User: Which surface of the target does this nanobody cover? The target is transcription factor AP-2-alpha-like, from Cypriniformes.

Target sequence: MTFPKLPVRGFLVESVLKVSDFHQAKRYLVTSEELQRRCSPPESYSANTVVAYLRKAKGQKRKIAERLAELDVMPSTRTKLTSQCSKLCEDECSDLADDIMYLAAKTIPQKRVAQALPEEGNVHAALARTEDCMKTLKAVENALEAHWETFNLATHGLGPAVIKGTISLIDSCLKEKMKALKTKNTDV

Starting nanobody: QVQLQESGGGLVQAGGSLRLSCAASGSISSDNIMGWYRQAPGKQRELVAAIDSGGSADYANSVKGRFTISRDNAANTVYLQMNSLKPEDTAVYYCNVLDEEDDDFYVEYWGQGTQVTVSS

Predicted structure:
Amino acid sequence: MTFPKLPVRGFLVESVLKVSDFHQAKRYLVTSEELQRRCSPPESYSANTVVAYLRKAKGQKRKIAERLAELDVMPSTRTKLTSQCSKLCEDECSDLADDIMYLAAKTIPQKRVAQALPEEGNVHAALARTEDCMKTLKAVENALEAHWETFNLATHGLGPAVIKGTISLIDSCLKEKMKALKTKNTDV
Amino acid sequence: QVQLQESGGGLVQAGGSLRLSCAASGSISSDNIMGWYRQAPGKQRELVAAIDSGGSADYANSVKGRFTISRDNAANTVYLQMNSLKPEDTAVYYCNVLDEEDDDFYVEYWGQGTQVTVSS
């Protein structure tokens, strides 16, 4: 959409989520903006936690601290929150979420899932209920997005991405049900 | 300071092919990563492919097997060969370079983008 006027700076890190093949591990740019998020609530990373986040040796702490100062990134005195998400940068989390959705699309038979859904009433009523369900699902997604900023920050983007992917999968199954219902209506 | 110039975008029918090029000018280190991102209307910008100076490439799952990234190190130019194009590939494609400034510390540069439109 809008590009920054100044070059973005950051640290290049190698992925800890390796796909076994013949190539080097994927690399990611951990930007100054990402580090500012890590050093702010809810996580409030300390300098030691930033060094670990960047997958650097403890002996590199002073060099990293100098770089952080140049980037106007101020670590906290004591880290307030960590989790397994602390092991992953934001772009790793994004790639992991994408892979989950790729595998879901490849391995979940959406038409069979739609066929297993219960049928009640006439076709017209079933179409209306299914459409209302899809509208409600979207409304729930929008409401969640309005309230998940802390969750997003704490999960490095992984939590919201997985929830959005799950909702998208459910929506696709409901669309397959709509197609099946419309076919029955045409046959009648 | 690095400047990026994309070319090769346009209109193509589904199933067709396009080749994008991006030349980097200015002072660039020998250790850099060149890549392509795309952004469709109303969507977030996403990585399409990246390639380092040694030729190691990585691809988004949505384009694997259809797109090929390559580079000419002497010309500081990256290419994206796009085959079997789908309407879903319609987007503005942006060139991206990560240039090493210091040990593990990089500067990211962006091109202005080139439109790719795939009609059905």
């Amino acid at each position: 959409m809008t590009f920054p006027k100044l070059p973005v700076r950051g640290f290049l890190v190698e992925s800890v989520l390796k796909v076994s093949d013949f190539h080097q591990a994927k690399r990611y740019l951990v930007t100054s903006e990402e580090l500012q998020r890590r050093c702010s609530p809810p996580e409030s990373y300390s300098a030691n936690t930033v060094v670990a986040y960047l997958r650097k040796a403890k002996g590199q702490k002073r060099k990293i601290a100098e770089r952080l100062a140049e980037l106007d990134v101020m670590p906290s005195t004591r880290t307030k929150l960590t989790s397994q998400c602390s092991k992953l940068c934001e772009d790793e989390c994004s790639d992991l979420a994408d892979d989950i959705m790729y595998l879901a699309a490849k391995t979940i038979p959406q038409k069979r899932v739609a066929q297993a859904l219960p049928e009640e009433g006439n076709v017209h009523a079933a179409l209306a209920r299914t459409e209302d369900c899809m509208k409600t699902l979207k409304a729930v997604e929008n409401a969640l997005e309005a309230h998940w900023e802390t969750f997003n920050l704490a999960t490095h983007g992984l939590g919201p991405a997985v929830i959005k992917g799950t909702i998208s999968l459910i929506d696709s199954c409901l669309k397959e049900k709509m197609k099946a219902l419309k076919t029955k209506n045409t046959d009648v | 300071q690095v400047q990026l110039q994309e070319s090769g975008g346009g209109l193509v029918q589904a199933g067709g092919s396009l080749r994008l090029s991006c030349a980097a000018s200015g002072s660039i280190s020998s250790d850099n990563i060149m890549g392509w991102y795309r952004q469709a209307p109303g969507k977030q910008r996403e990585l399409v492919a990246a390639i380092d100076s040694g030729g190691s490439a990585d691809y988004a799952n949505s384009v694997k097997g259809r797109f090929t990234i390559s580079r000419d190190n002497a010309a500081n130019t990256v290419y994206l060969q796009m085959n079997s194009l789908k309407p879903e590939d319609t987007a503005v494609y942006y060139c991206n370079v990560l240039d090493e400034e210091d040990d593990d510390f990089y500067v990211e540069y962006w091109g202005q983008g080139t439109q790719v439109t795939v009609s059905s």

Model: It covers the target's V8–L12 strand, nearby strand residues R27 and L29, loop residues P7 and K56, and helical R67 and L71. CDR3 makes most of the contacts, including backbone hydrogen bonds to the V8–L12 strand. Numbering is sequential along each chain, not by an antibody scheme. All structures and outcomes here are computed, so experiments could show something different.

User: What does Y106R do in CDR3?

Model: It is predicted to be very damaging. The tyrosine lies against target L12 and shares a backbone hydrogen bond with G10. With arginine, the complex has no reliable placement. A positive charge probably suits this hydrophobic spot poorly.

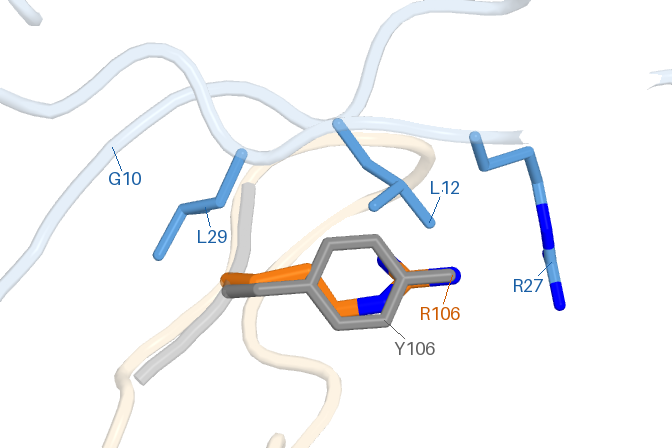
Y106R near target G10, L12, R27 and L29, with the old side chain gray, the new one orange and target residues blue. Throughout, dashed lines are the polar contacts of just the one model drawn; the text counts only contacts that most of the models share.

User: And Y106E with V107W?

Model: Computed binding goes down sharply. Y106 normally touches target L12, and V107 touches P7 and R9, but this variant has no dependable pose. Either the lost tyrosine or the bulky tryptophan could be responsible.

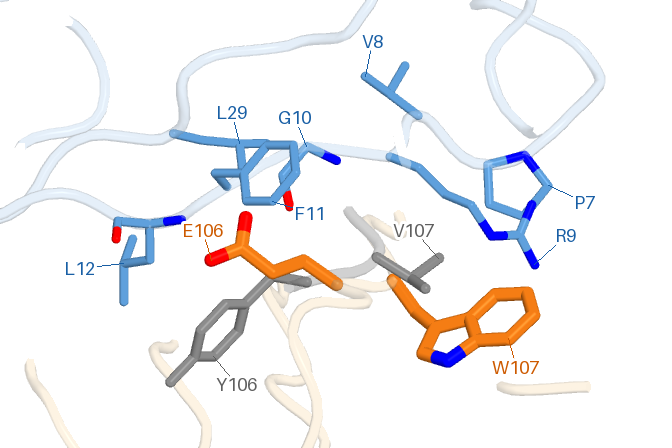
Y106E and V107W, overlaid on the earlier pose, beside target P7–L12.

User: What about F105G with Y106W?

Model: The pair is predicted to impair binding severely, leaving the pose uncertain. F105 sits among target R9, G10, F11, R67 and L71, linking strand and helix. Glycine would empty that space and loosen the backbone, though the larger ring at 106 may also contribute.

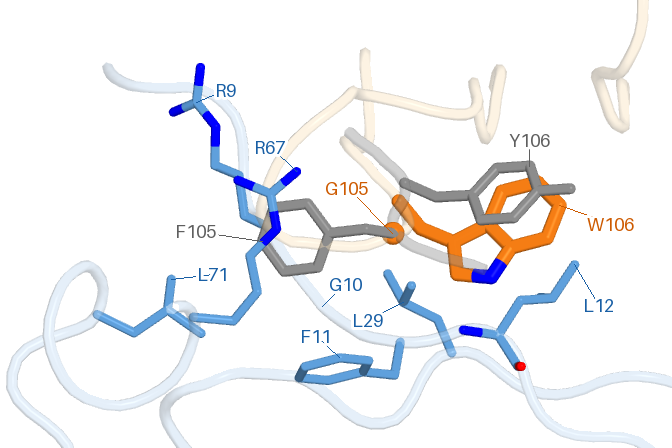
F105G and Y106W, overlaid on the earlier pose, near target F11, L12, R67 and L71.

User: How does I33N with V107F fare?

Model: Computed binding falls steeply, with no trustworthy pose. I33, in CDR1, only grazes target L12 and R27 beforehand. An aromatic ring at 107 may fit poorly beside target P7 and R9, but its effect cannot be separated from the asparagine's.

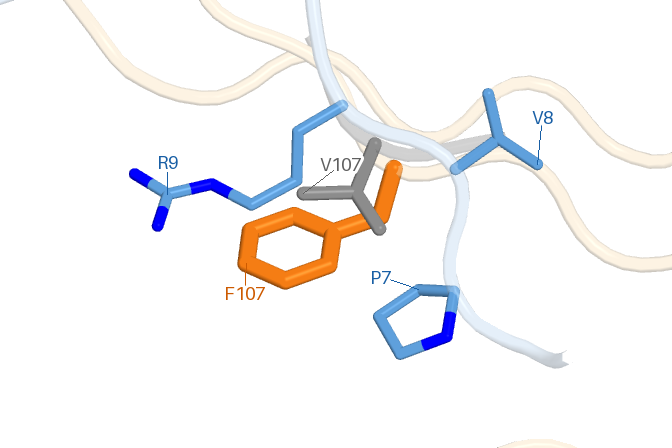
V107F beside target P7, V8 and R9.

User: What happens with V107R?

Model: It is predicted to be advantageous, and becomes the running best. Arginine keeps valine's contacts with target P7 and R9 and adds a salt bridge to E70, which plausibly outweighs sitting near the positive R67. The pose also shifts: binder E100 and D103 replace D52 and D102 as partners of target R27 and R67, and E101 lets go of R9.

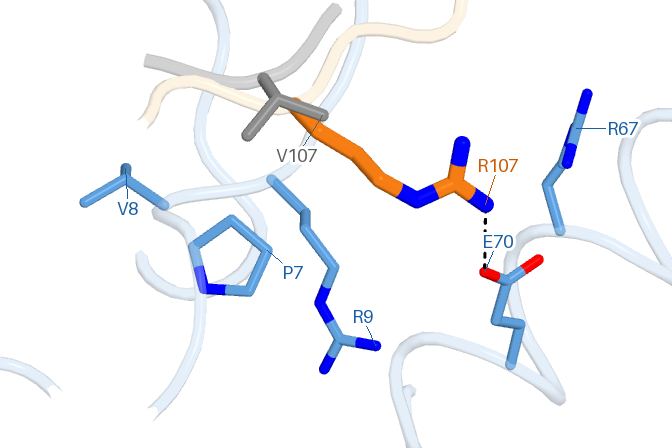
V107R with target P7, R9, R67 and E70.

User: From there, what does Y109E do?

Model: It is predicted to impair binding greatly. Glutamate still touches target P7, but presumably cannot cover the proline as an aromatic ring does. Binder Y106 also loses side-chain contact with target R9, G10 and F11.

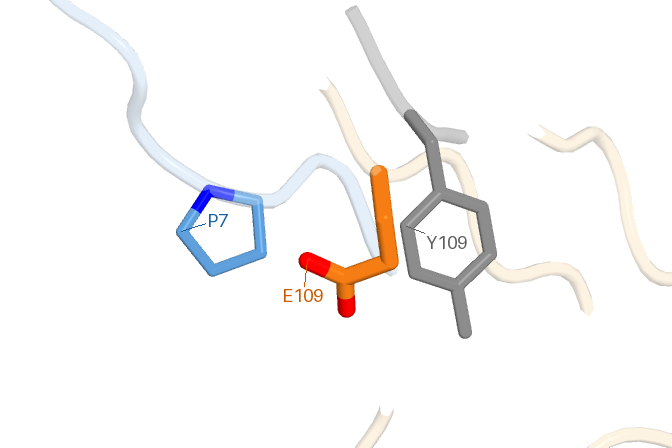
Y109E beside target P7.

User: And E100I with D104E?

Model: Computed binding drops substantially. Isoleucine keeps the contact with target L12 but gives up the salt bridge to R27. E104 retains its backbone bond to L12, yet trades aspartate's bridges to target R27 and K56 for K63 and R67, plus a hydrogen bond to Q60. The longer acid may pull the loop out of place, although neither mutation is tested alone.

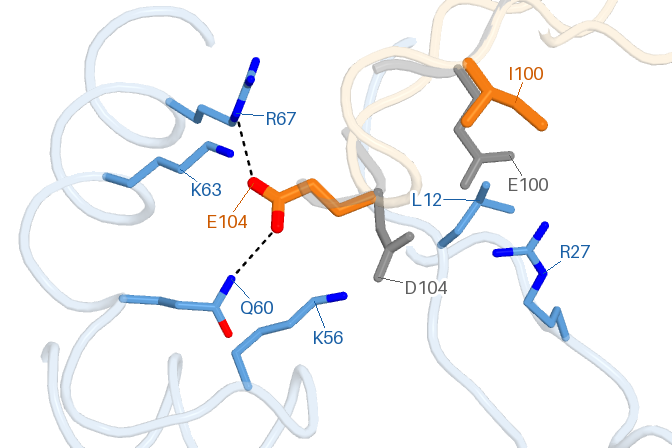
D104E and E100I among target L12, R27, K56, K63 and R67.

User: What about E100W with F105Y?

Model: Together they are predicted to be highly damaging, and no pose is credible. Tryptophan cannot keep E100's bridge to target R27, and tyrosine brings a hydroxyl into the partly hydrophobic site by target F11 and L71. Either might explain the loss.

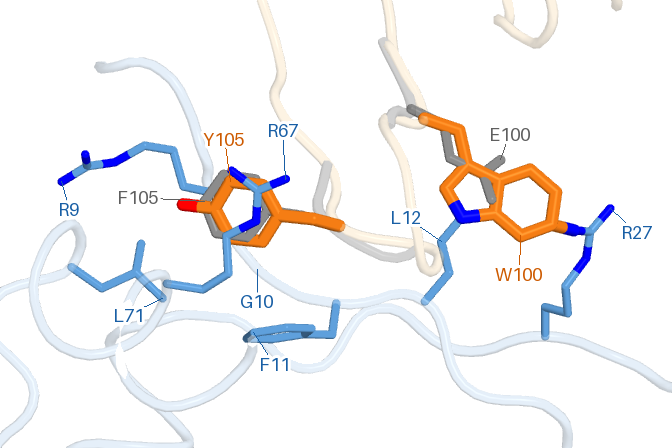
F105Y and E100W near target F11, L12, R27, R67 and L71.

User: How does D58N with E108Q fare?

Model: Computed binding goes up, making this the running best. Position 58, in CDR2, has no persistent contact before or after at this stage. Q108 keeps the backbone bond and side-chain contact with target V8 and also reaches L29; a neutral amide may suit these hydrophobic neighbours better than an acid. The pose shifts, restoring binder D52's bridge to target R27 and E101's to R9, while E100 disengages. The credit could belong to either mutation.

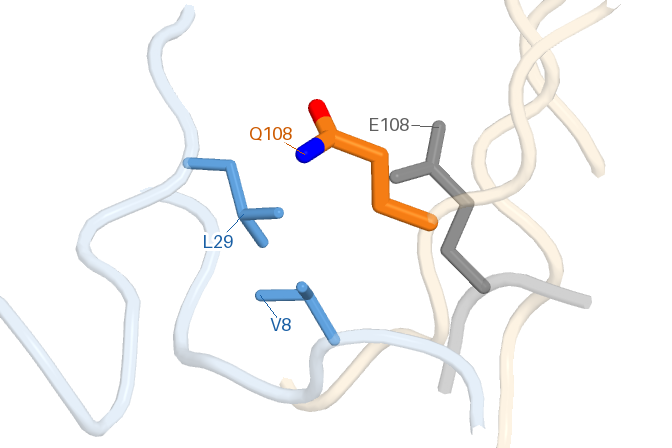
E108Q beside target V8 and L29.

User: What does E101K do?

Model: Predicted binding is much impaired. E101 forms a salt bridge with target R9, and with lysine the binder has no reliable pose. The reversal likely turns attraction into repulsion.

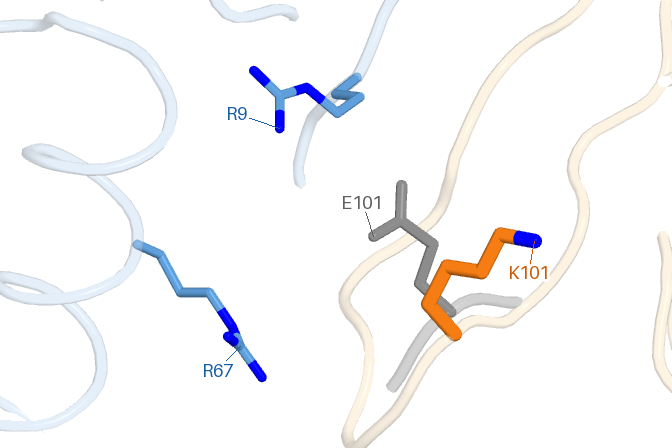
E101K near target R9 and R67.

User: And Y109W?

Model: It is predicted to be strongly damaging. Both rings rest against target P7, so the contacts do not explain the drop. With glutamate also losing here, tyrosine's particular shape may matter.

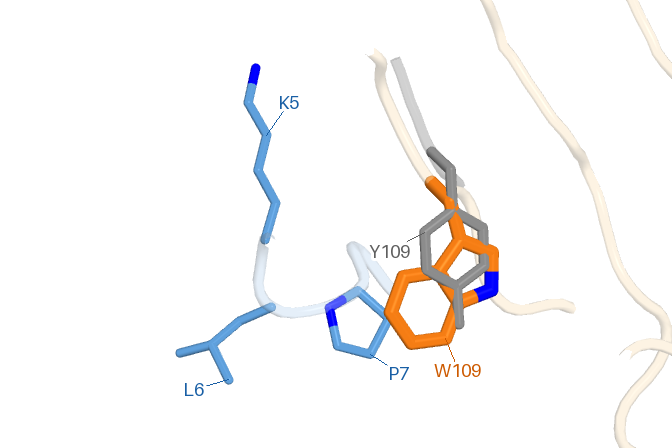
Y109W beside target K5, L6 and P7.

User: What about A57I with E100R?

Model: The pair is predicted to improve binding and is carried forward as the running best. Neither position holds a lasting target contact, before or after. Binder I33 gains contact with target L12, while D102 loses a bridge to target K63. Any benefit seems indirect, perhaps through loop shape, and cannot be assigned to one mutation.

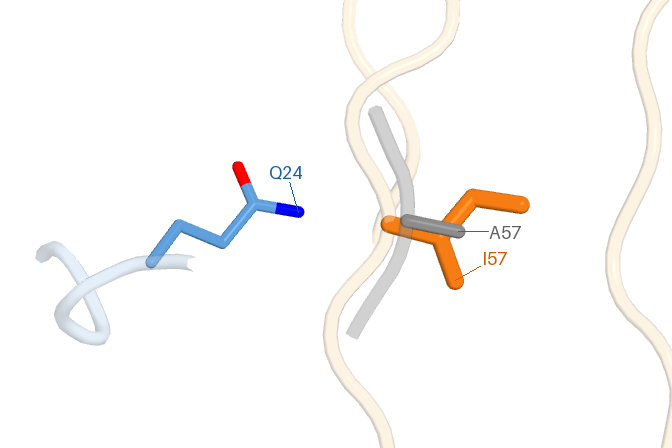
A57I near target Q24.

User: How does I33M with E101D fare?

Model: Computed binding goes far down. Methionine touches target R27 in place of L12, and aspartate loses the bridge to R9, merely brushing R67. The shorter acid may lack the reach, though the lost hydrophobic contact could matter too.

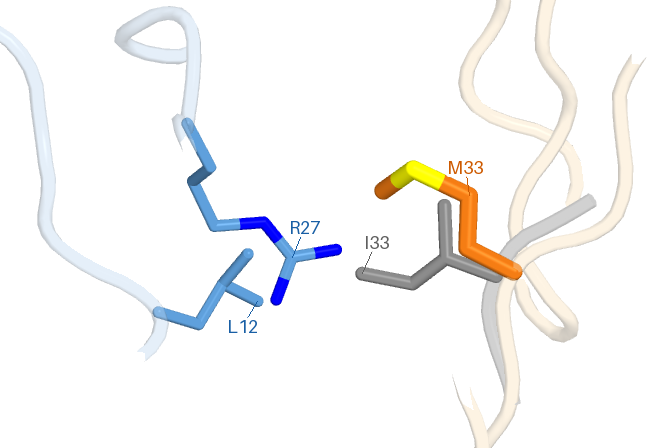
I33M with target L12 and R27.

User: What happens with D52S and Y106F?

Model: They are predicted to impair binding heavily. Serine loses the salt bridge to target R27. In a shifted pose, F106 keeps the backbone bond to G10 and spreads across target V8–L12 and L29–T31. That broader contact does not rescue the variant, and either the missing charge or the missing hydroxyl could be costly.

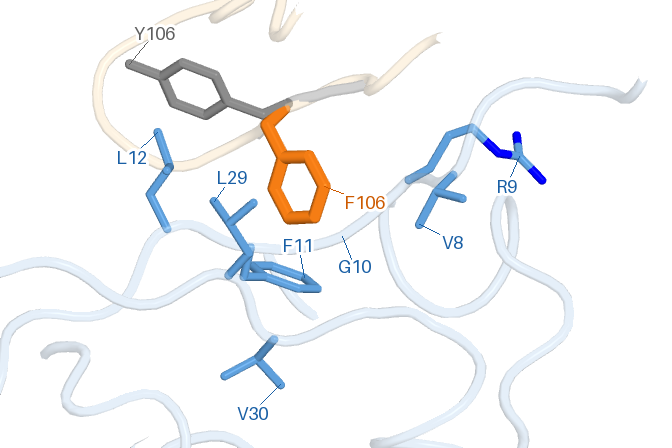
Y106F against target V8–L12, L29 and V30.

User: And L98G with Y106K?

Model: This is predicted to be very damaging, with no dependable pose. Glycine removes the side chain that meets target L29, and lysine replaces the ring against L12 with a charge. Both plausibly weaken hydrophobic contact.

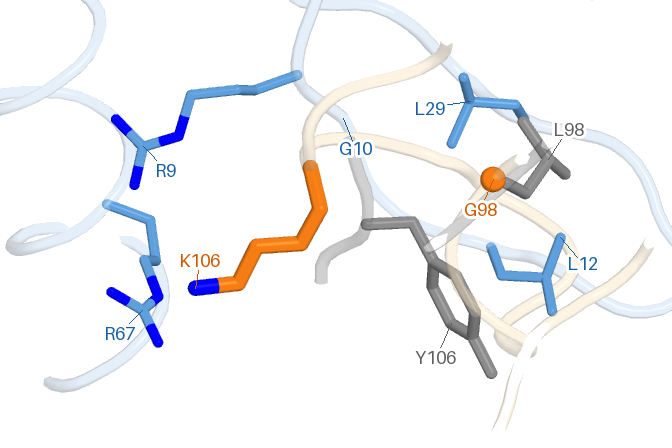
Y106K and L98G, overlaid on the earlier pose, near target G10, L12 and L29.

User: What does D102G do?

Model: It is predicted to be tolerated, with about the same computed binding, so the running best stays. The salt bridge to target R67 dwindles to a faint contact, but binder E101 picks up R67, which may compensate.

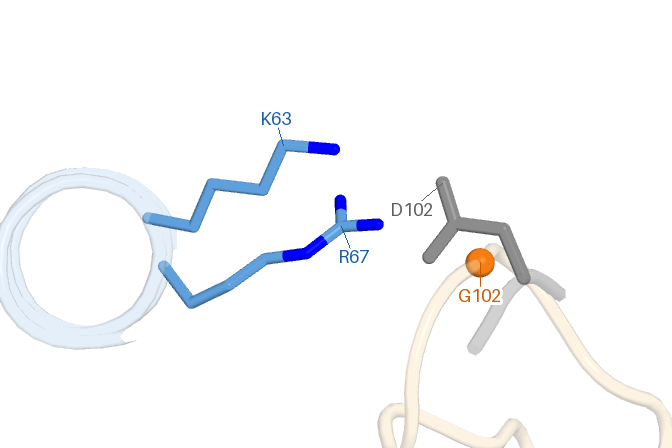
D102G near target K63 and R67.

User: Which design is best overall, and what does this target want?

Model: The best carries A57I, D58N, E100R, V107R and E108Q. It has a confidently modelled interface and is predicted to bind far better than the start.

Final nanobody: QVQLQESGGGLVQAGGSLRLSCAASGSISSDNIMGWYRQAPGKQRELVAAIDSGGSINYANSVKGRFTISRDNAANTVYLQMNSLKPEDTAVYYCNVLDREDDDFYRQYWGQGTQVTVSS

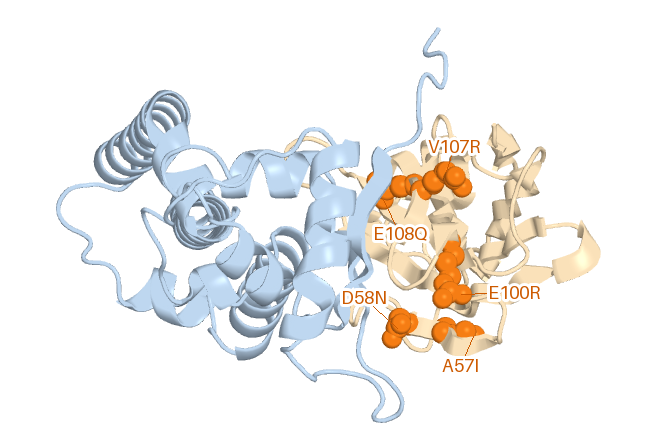
The whole final complex, with the target pale blue, the binder pale orange and side chains that differ from the start as orange spheres.

The predictions favor a CDR3 that pairs its backbone with target L12, G10 and V8 through binder positions 104, 106 and 108. Around that pairing, they favor F105 between strand and helix, Y106 and I33 against target L12, L98 against target L29, and Y109 on target P7. Arginine suits 107, though its bridge to target E70 does not persist in the final model, and neutral glutamine appears to suit 108.

The target's basic residues favor acidic partners: binder E101 for R9, D52 for R27 and D104 for K56, while D102 is dispensable. The clearest things to avoid are a positive charge at 101 or 106, and glutamate or tryptophan at 109. Large aromatics at 107, replacements for F105 or L98, and changes in acid length at 101 or 104 also look unfavorable, but those warnings rest on paired mutations.